# Mutating an antibody Fv against a DUF2188 protein

The target was the DUF2188 domain-containing protein from Sinimarinibacterium sp. CAU 1509.

Target sequence: MRVTTGFMLYVEGKPTKVSPTLKEAKEQAAAYLPAGVPLKIESHVAPAPSQAWNYDHTLQQWVEQR

Starting Fv, with heavy (HC) and light (LC) chains each numbered sequentially: VH: QVQLQESGPGLVKPSETLSLTCTVSGGSISKNDWTWIRQPPGKGLEWIGYISTKGSTNYNPSLKSRVTISVDTSKSQFSLKLSSVTAADTAVYYCATDASGYPPSADAFAVWGHGTTVTVSS VL: DIQMTQSPSSVSASVGDRVTITCRASQGGLLFVAWYQQKPGKAPKLLIYATSELQSGVPSRFSGSGSGTDFTLTISSLQPEDFATYYCQQNNLYYWTFGQGTKVEIK

Modelled complex:
């Protein structure tokens, strides 16, 4: 049985890198934090529904999107 | 703007080690994953492997036992060594990266070198 | 390992035609596909990344789509400079694999 899990980092709405874990995707996003641009991570975990997180620069936190 | 150029011997004898260098200009070698890809004459593209910004390597399973990719940051170069070559290793060798600018192109190869031909022959 | 099979292996087409190239993965899951154009004696050129994103500087007549195991590259109105060989490439987080190529030739 195959299980596919991946986390795509979006920078200013453009896909940039797929990581095997959310932690690694957040690490990839760290290079973009000084620029203050929109950052989103979106997961694909079959069969589970996709999840997304947006970075809130004011709170300095990733916030889960419904 | 990142530019890549392959260099190395064009002729390698069977059983010896193929050794190529890719010189990186117009960008920082420490900021990208660096990839080798090859293309036998008249055939398709074959991914060889890459080295990450953190020095981790990942290789094509069919070549893994014979491949080493490394970086020399002081020379802005990364290299390929492929041991125990045969005629099947004759190909054009390309270096490539996703670093065309900001943001990167999602692990696709946006920038390629011009390619260097390596012939394996007695 | 994941194999990527392109079809057709070649296509004979006229300027102005719509050309569709299909790439099929041997296994499903999380796949992101890129498309490249290559002309003889030249390095490949990236057209599409992350399945459907148009690379900067690539004409809008090129588009990509797909999910699961089936992915397509479409040229909406073929131009003289589009006669070339096209490759798909997958990234499944472990290995990168190219399709075998599709040659687009003038009819």
């Amino acid at each position: 049985m195959r299980v596919t899990t991946g986390f795509m980092l979006y920078v200013e709405g453009k896909p940039t890198k797929v990581s095997p874990t959310l932690k690694e995707a957040k690490e990839q996003a760290a290079a973009y934090l000084p620029a203050g641009v929109p950052l989103k991570i979106e997961s694909h975990v079959a069969p589970a529904p996709s999840q997304a997180w947006n970075y809130d620069h004011t709170l300095q936190q990733w916030v889960e999107q419904r | 703007q990142v530019q890549l150029q392959e260099s190395g011997p064009g002729l390698v004898k069977p059983s010896e080690t193929l050794s190529l260098t890719c010189t990186v200009s117009g960008g920082s070698i420490s900021k990208n994953d660096w990839t080798w890809i090859r293309q036998p004459p008249g055939k398709g593209l074959e991914w060889i492997g890459y080295i990450s910004t953190k020095g981790s390597t990942n290789y094509n399973p069919s070549l893994k036992s014979r491949v080493t990719i490394s970086v020399d940051t002081s020379k802005s170069q990364f290299s390929l060594k492929l041991s125990s070559v045969t005629a099947a290793d004759t190909a054009v060798y390309y270096c490539a990266t996703d670093a065309s600018g900001y943001p990167p192109s999602a692990d696709a190869f946006a920038v390629w070198g011009h390619g260097t031909t390596v012939t394996v022959s007695s | 390992d994941i194999q990527m099979t392109q079809s057709p292996s070649s296509v004979s087409a006229s300027v102005g035609d719509r050309v569709t190239i299909t790439c099929r993965a041997s296994q499903g899951g999380l796949l992101f596909v890129a498309w490249y154009q290559q002309k003889p004696g030249k390095a490949p050129k990236l057209l599409i990344y992350a399945t459907s994103e148009l690379q900067s500087g690539v004409p809008s007549r090129f588009s990509g789509s797909g999910s699961g195991t089936d992915f397509t590259l479409t040229i909406s109105s073929l131009q003289p400079e589009d006669f070339a060989t096209y490759y798909c490439q997958q990234n499944n987080l472990y290995y990168w694999t190219f399709g075998q190529g599709t040659k687009v030739e003038i009819k």

Nothing here was measured; all structures and binding effects were computational predictions.

## Mutant 1

With LC G28A and LC F32L in CDR-L1, the complex was predicted to hold about as before, and the starting design remained the running best. LC G28 had only grazed target R2. The leucine kept the phenylalanine's contact with target M8 but exchanged V18 and H44 for P15. The pose shifted, bringing HC Y102 onto target E12 and V37 while HC K54 lost its salt bridge to target E27, so gains may have offset losses.

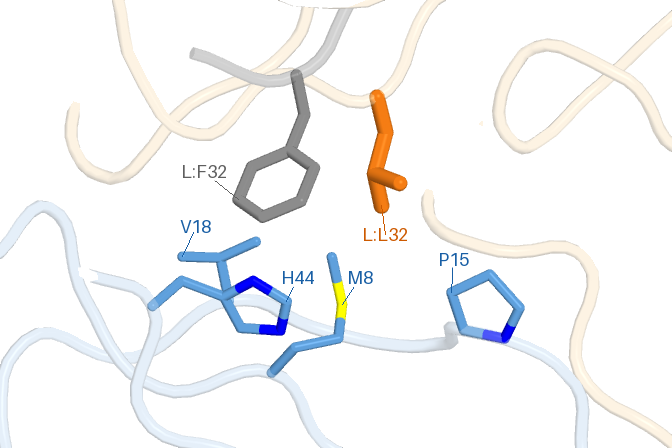
LC F32L with target M8, P15, V18 and H44, showing the old side chain in gray, the new in orange and target residues in blue. Throughout, dashed lines are the polar contacts of just the one model drawn; the discussion ignores those that don't recur across predictions.

## Mutant 2

With HC T53Y, HC P103I and LC E53W, predicted binding improved greatly, and this became the running best. In CDR-L2, the tryptophan lay against target K14 and P15, where glutamate had covered only P15. In CDR-H3, the isoleucine kept the proline's contacts with target V11 and T16, and neighboring HC Y102 gained a backbone hydrogen bond to target Y32. HC Y53, in CDR-H2, merely brushed target Q28. A broad indole and a less constrained loop could both have helped, but their effects were not separated.

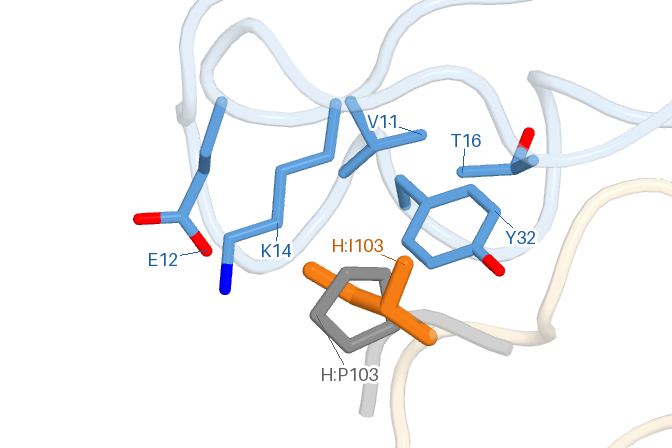
HC P103I with target V11, E12, K14, T16 and Y32.

## Mutant 3

The HC D107E, LC W53S mutant was severely impaired in predicted binding. In CDR-H3, glutamate preserved the salt bridge to target K17 but lost the aspartate's hydrogen bond to the target V18 backbone, perhaps because the extra methylene misplaced the carboxylate. The small serine reached target P15 but not K14, and the hydrogen bond from HC Y102 to target Y32 also went.

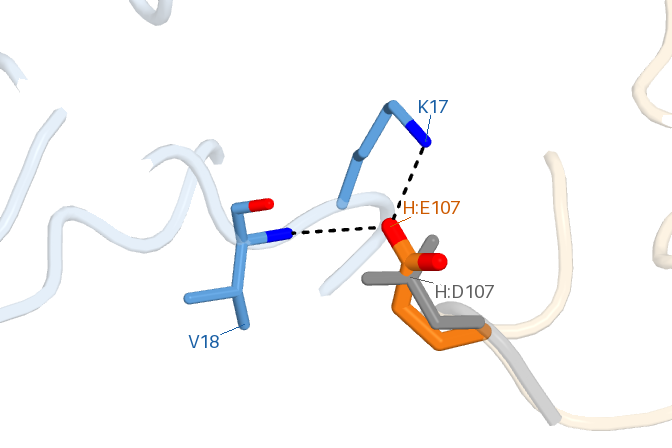
HC D107E beside target K17 and V18.

## Mutant 4

Owing to HC D98L, HC Y102L and HC P104D, all in CDR-H3, the modelled complex weakened sharply. HC position 98 remained marginal to target K17, and HC L102 still met target Y32, though without the backbone hydrogen bond. HC D104 gave up the proline's packing against target T16 and only skimmed K14 and P15, possibly leaving a charge at the interface without a good partner.

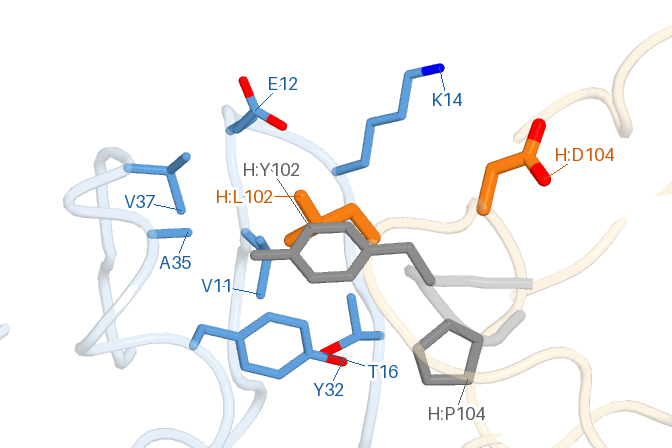
HC Y102L and HC P104D with target V11, E12, K14, T16, Y32, A35 and V37.

## Mutant 5

With LC Y49G and LC L93A, predicted binding weakened. The framework tyrosine had rested on target P15, and the CDR-L3 leucine on target V3, V18 and P20; neither small replacement held a steady contact. LC Y94 picked up target P20 and HC D107 made a main-chain hydrogen bond with target T16, apparently too little to repay the lost nonpolar surface.

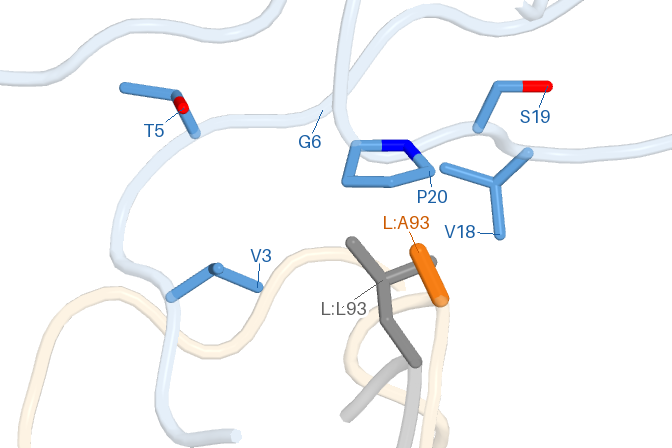
LC L93A with target V3, T5, G6, V18, S19 and P20.

## Mutant 6

Binding-wise, the combination of HC P104S, LC W53D and LC N92I was predicted to be badly impaired. In the running best, the proline had met target T16, the tryptophan had covered target K14 and P15, and LC N92 in CDR-L3 had touched target V3 while hydrogen bonding to the M1 backbone. The mutant could not be placed reliably on the target, so there were no new contacts to explain the drop.

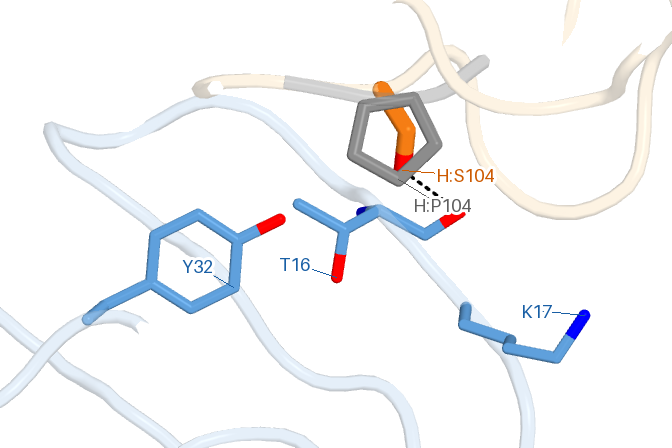
HC P104S with target T16, K17 and Y32.

## Mutant 7

Owing to HC D98L, HC D107Y and LC A50L, the complex was expected to be far weaker. Its binding geometry was too uncertain to interpret. Tyrosine could not have supplied the salt bridge between HC D107 and target K17, and leucine may have been awkward where LC A50, in CDR-L2, had met target P15. HC D98 had been only at the fringe of target K17.

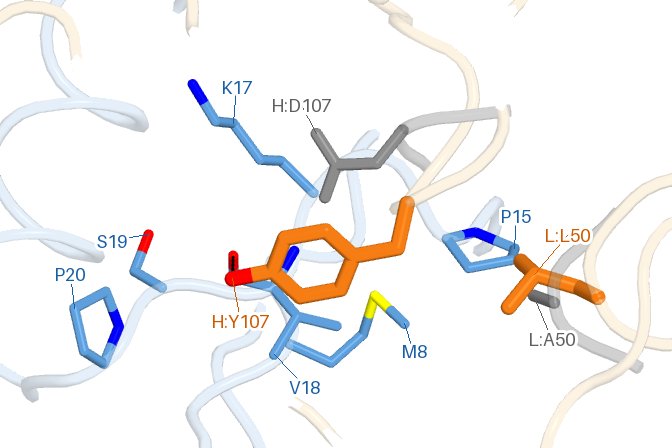
HC D107Y and LC A50L with target M8, P15, K17, V18, S19 and P20.

## Mutant 8

With HC Y102L, LC L31F and LC W53M, computed binding fell steeply. The leucine scarcely reached target Y32 and lacked the backbone hydrogen bond, while HC I103 came off target V11. Methionine kept target P15 but lost K14. In CDR-L1, LC F31 added just a glancing contact with target T4, which seemed poor compensation for removing two engaged aromatic side chains.

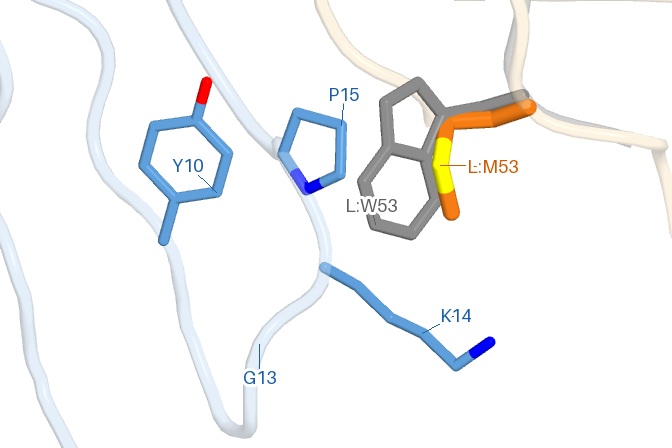
LC W53M beside target Y10, G13, K14 and P15.

## Mutant 9

The mutant carrying LC Y49M, LC N92A and LC L93M was strongly impaired in predicted binding. Both methionines found partners: LC M49 lay on target K14 and P15, and LC M93 on target V18, S19 and P20. However, LC positions 92 and 93 both released target V3, and the hydrogen bond to the target M1 backbone vanished, as did that from HC Y102 to target Y32. A looser hold on the target's N-terminus may have contributed.

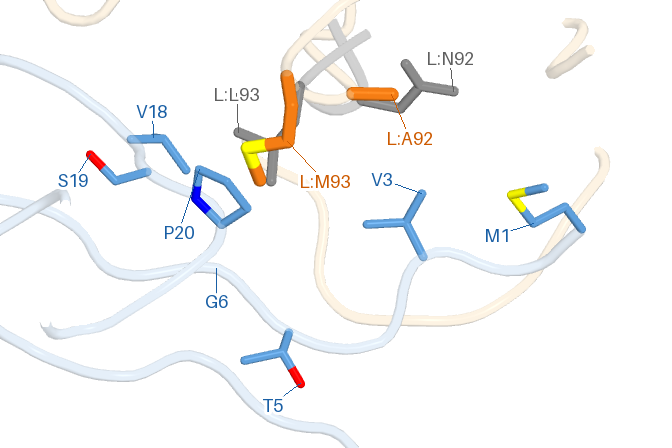
LC L93M and LC N92A with target M1, V3, T5, G6, V18, S19 and P20.

## Mutant 10

Owing to HC A106I and LC Y49F, the modelled complex weakened greatly. Packing actually spread, with the CDR-H3 isoleucine adding target K17 and V18 and the phenylalanine adding target K14. But the alanine's main-chain hydrogen bond with target T16 was lost, along with the salt bridge from HC D107 to target K17. The bulky, branched side chain plausibly disturbed these polar pairings.

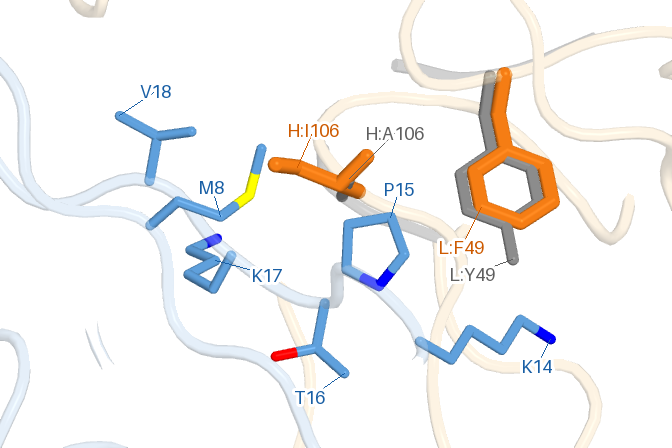
HC A106I and LC Y49F with target M8, K14, P15, T16, K17 and V18.

## Mutant 11

With HC D33W, HC D98Q and HC P104T, predicted binding declined. Threonine kept the proline's contact with target T16, added K14 and hydrogen bonded to the backbone of P15 and T16. Neither tryptophan nor glutamine engaged the target, however, and losing the CDR-H1 salt bridge from HC D33 to target K17 may have outweighed those gains.

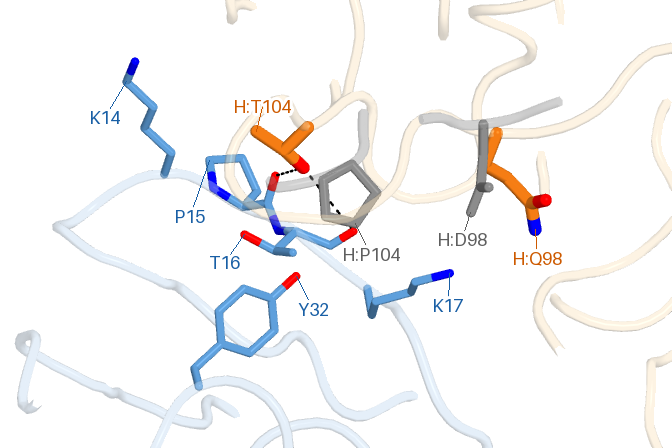
HC P104T and HC D98Q with target K14, P15, T16, K17 and Y32.

## Mutant 12

Binding-wise, the LC L31I, LC A50T mutant was predicted to be improved, and it became the running best. LC position 31 made no steady contact before or after, and threonine sat on target P15 as alanine had. The differences appeared in CDR-H3: HC I103 traded target T16 for E12, HC A106 switched its main-chain hydrogen bond from target T16 to P15, and HC Y102 lost its bond to target Y32. These exchanges did not clearly explain the gain.

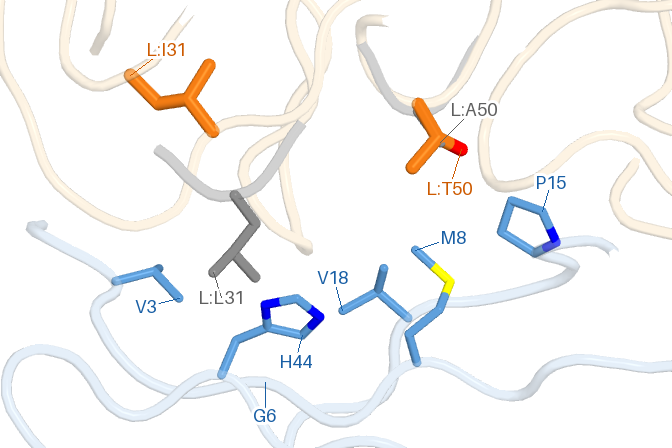
LC A50T and LC L31I with target V3, G6, M8, P15, V18 and H44.

## Mutant 13

Owing to HC Y102M, HC D107M and LC T50I, the predicted complex was much weaker than the new running best. HC M107 leaned on target V18 but had neither the hydrogen bond to its backbone nor the salt bridge to target K17. HC M102 exchanged packing against target Y32 for a backbone hydrogen bond, and LC I50 reached target M8 as HC A106 left it. HC D98 took up a salt bridge with target K17, evidently without rescuing the mutant.

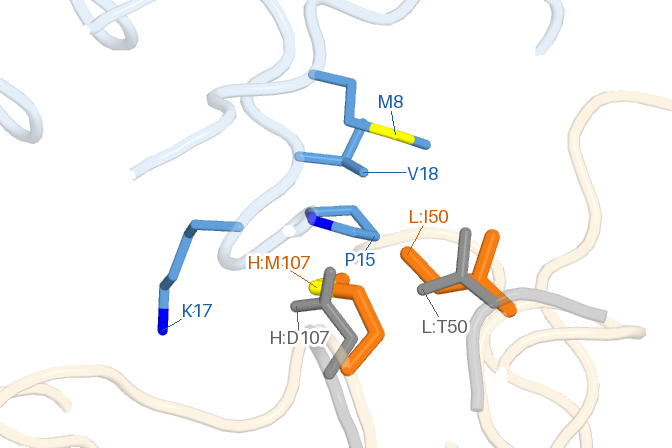
HC D107M and LC T50I with target M8, P15, K17 and V18.

## Mutant 14

With HC A106P and LC F32R, computed binding dropped sharply. Proline, which has no amide hydrogen and restricts the backbone, lost the main-chain bond with target P15 and the contact with M8. Arginine put a charge against nonpolar target M8 and V18 and missed H44. The salt bridge from HC D107 to target K17 also broke, and LC Y49 left target P15, suggesting a wider disturbance.

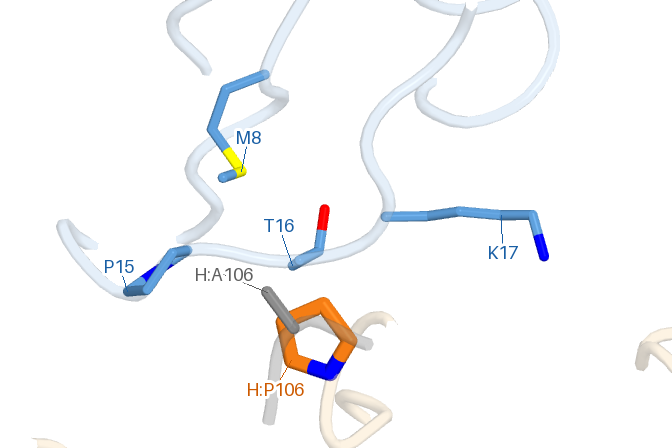
HC A106P beside target M8, P15, T16 and K17.

## Mutant 15

The mutant with HC D33N, LC Y94W and LC Y95L was impaired in predicted binding. Asparagine, similar in shape to aspartate but neutral, reduced the salt bridge with target K17 to a faint contact. In CDR-L3, LC position 94 moved from target V3 to P20, while LC position 95 stayed out of contact. The missing charge was a plausible cause, consistent with mutant 11, though neither mutant isolated it.

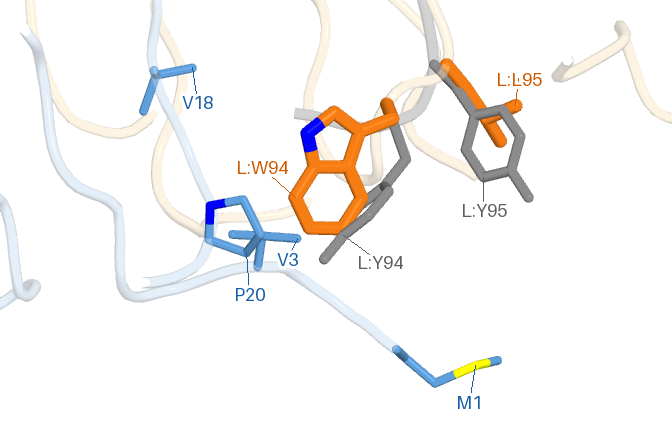
LC Y94W and LC Y95L with target M1, V3, V18 and P20.

## Mutant 16

Owing to HC S105T, LC Y94F and LC Y95T, the modelled complex weakened. Phenylalanine failed to keep the tyrosine's contact with target V3, and LC T95 stayed off the target. HC position 105 remained peripheral, but its CDR-H3 neighbors rearranged: the HC A106 hydrogen bond returned from target P15 to T16, and HC D107 lost its bond to the target V18 backbone. Part of the cost may therefore have been indirect.

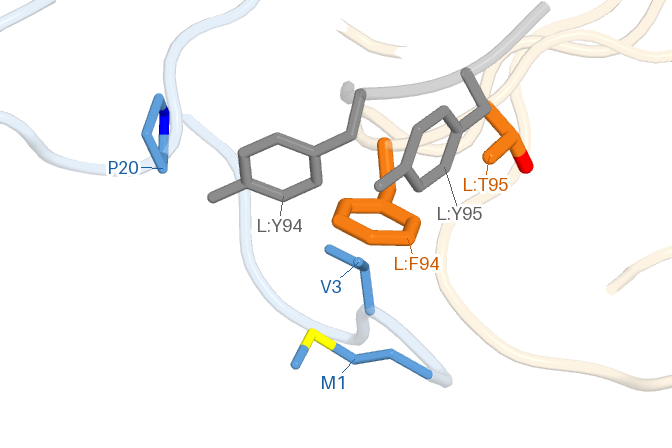
LC Y94F and LC Y95T with target M1, V3 and P20.

## Mutant 17

With HC P104L, HC A106G and LC L30P, predicted binding weakened greatly. In CDR-L1, LC L30 had made a main-chain hydrogen bond with target V3 and nestled against V3, T4, T5 and H44; proline retained only T5. HC G106 bonded to the backbone of target P15 and T16 but lost the alanine's packing, while HC L104 still met T16. LC L93 and LC Y94 also left target V3, again hinting that the N-terminal segment mattered.

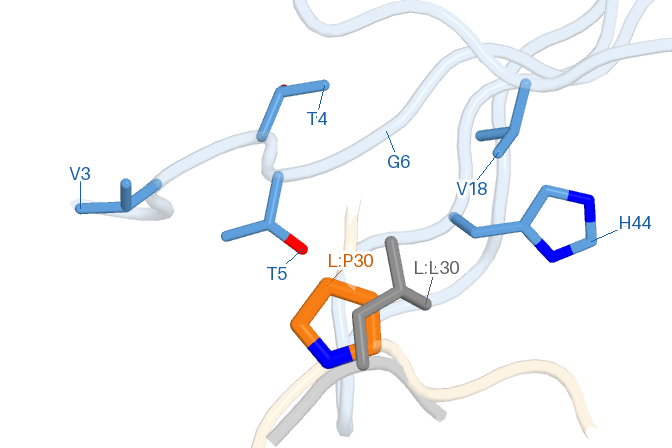
LC L30P with target V3, T4, T5, G6, V18 and H44.

## Mutant 18

Binding-wise, the combination of HC K31Q, HC Y102F and LC Y49E was predicted to be heavily impaired. Phenylalanine extended from target Y32 to A35 and V37, and glutamate exchanged packing against target P15 for a salt bridge to K14. In CDR-H1, glutamine lost the lysine's contact with target Y32, and HC A106 lost target M8 and its hydrogen bond with P15. The new ion pair may have been a poor trade for the fit around that proline.

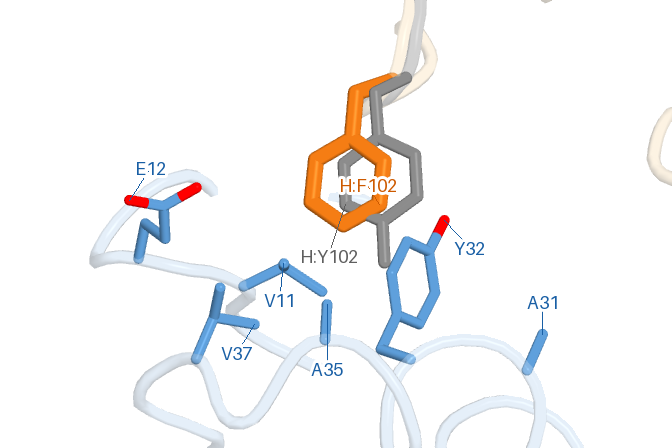
HC Y102F with target V11, E12, A31, Y32, A35 and V37.

## The final design and what the target wants

The overall best was mutant 12, carrying HC T53Y, HC P103I, LC L31I, LC A50T and LC E53W. It was predicted to bind far better than the starting Fv, through a confidently modelled interface.

Final sequence: VH: QVQLQESGPGLVKPSETLSLTCTVSGGSISKNDWTWIRQPPGKGLEWIGYISYKGSTNYNPSLKSRVTISVDTSKSQFSLKLSSVTAADTAVYYCATDASGYIPSADAFAVWGHGTTVTVSS VL: DIQMTQSPSSVSASVGDRVTITCRASQGGLIFVAWYQQKPGKAPKLLIYTTSWLQSGVPSRFSGSGSGTDFTLTISSLQPEDFATYYCQQNNLYYWTFGQGTKVEIK

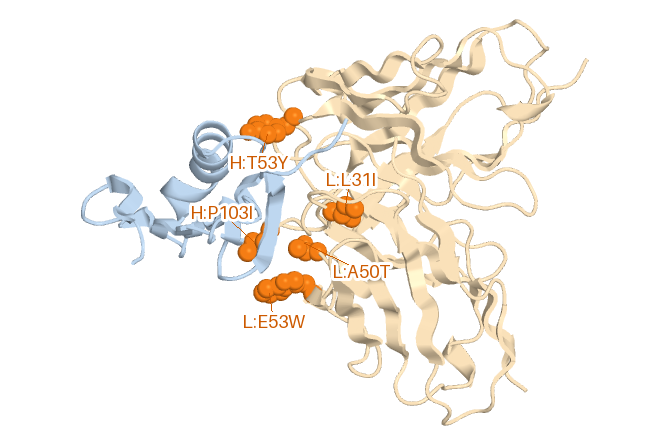
The whole final complex, with the target in pale blue, the binder in pale orange and side chains that differ from the start as orange spheres.

The predictions favored a binder that gripped the target strand from K14 to V18, although mutations always came in groups, so each positional preference remains an inference. Target K17 was best served by aspartates at HC 33 and HC 107, the latter also bonding to the target V18 backbone. Alanine at HC 106 combined packing with a main-chain hydrogen bond, and proline at HC 104 covered target T16. Around target P15, the favored set was tyrosine at LC 49, a compact threonine at LC 50 and a broad tryptophan at LC 53.

On the flanks, the predictions favored aromatic and aliphatic packing: HC Y102 on target Y32, HC I103 on target V11 and E12, LC F32 on target M8, V18 and H44, and LC L30, LC L93 and LC Y94 around target V3. They disfavored mutants that neutralized either key aspartate, lengthened HC 107, replaced HC A106, shrank LC Y49 or LC W53, or put proline at LC 30. Extra contacts elsewhere generally did not make up for those losses.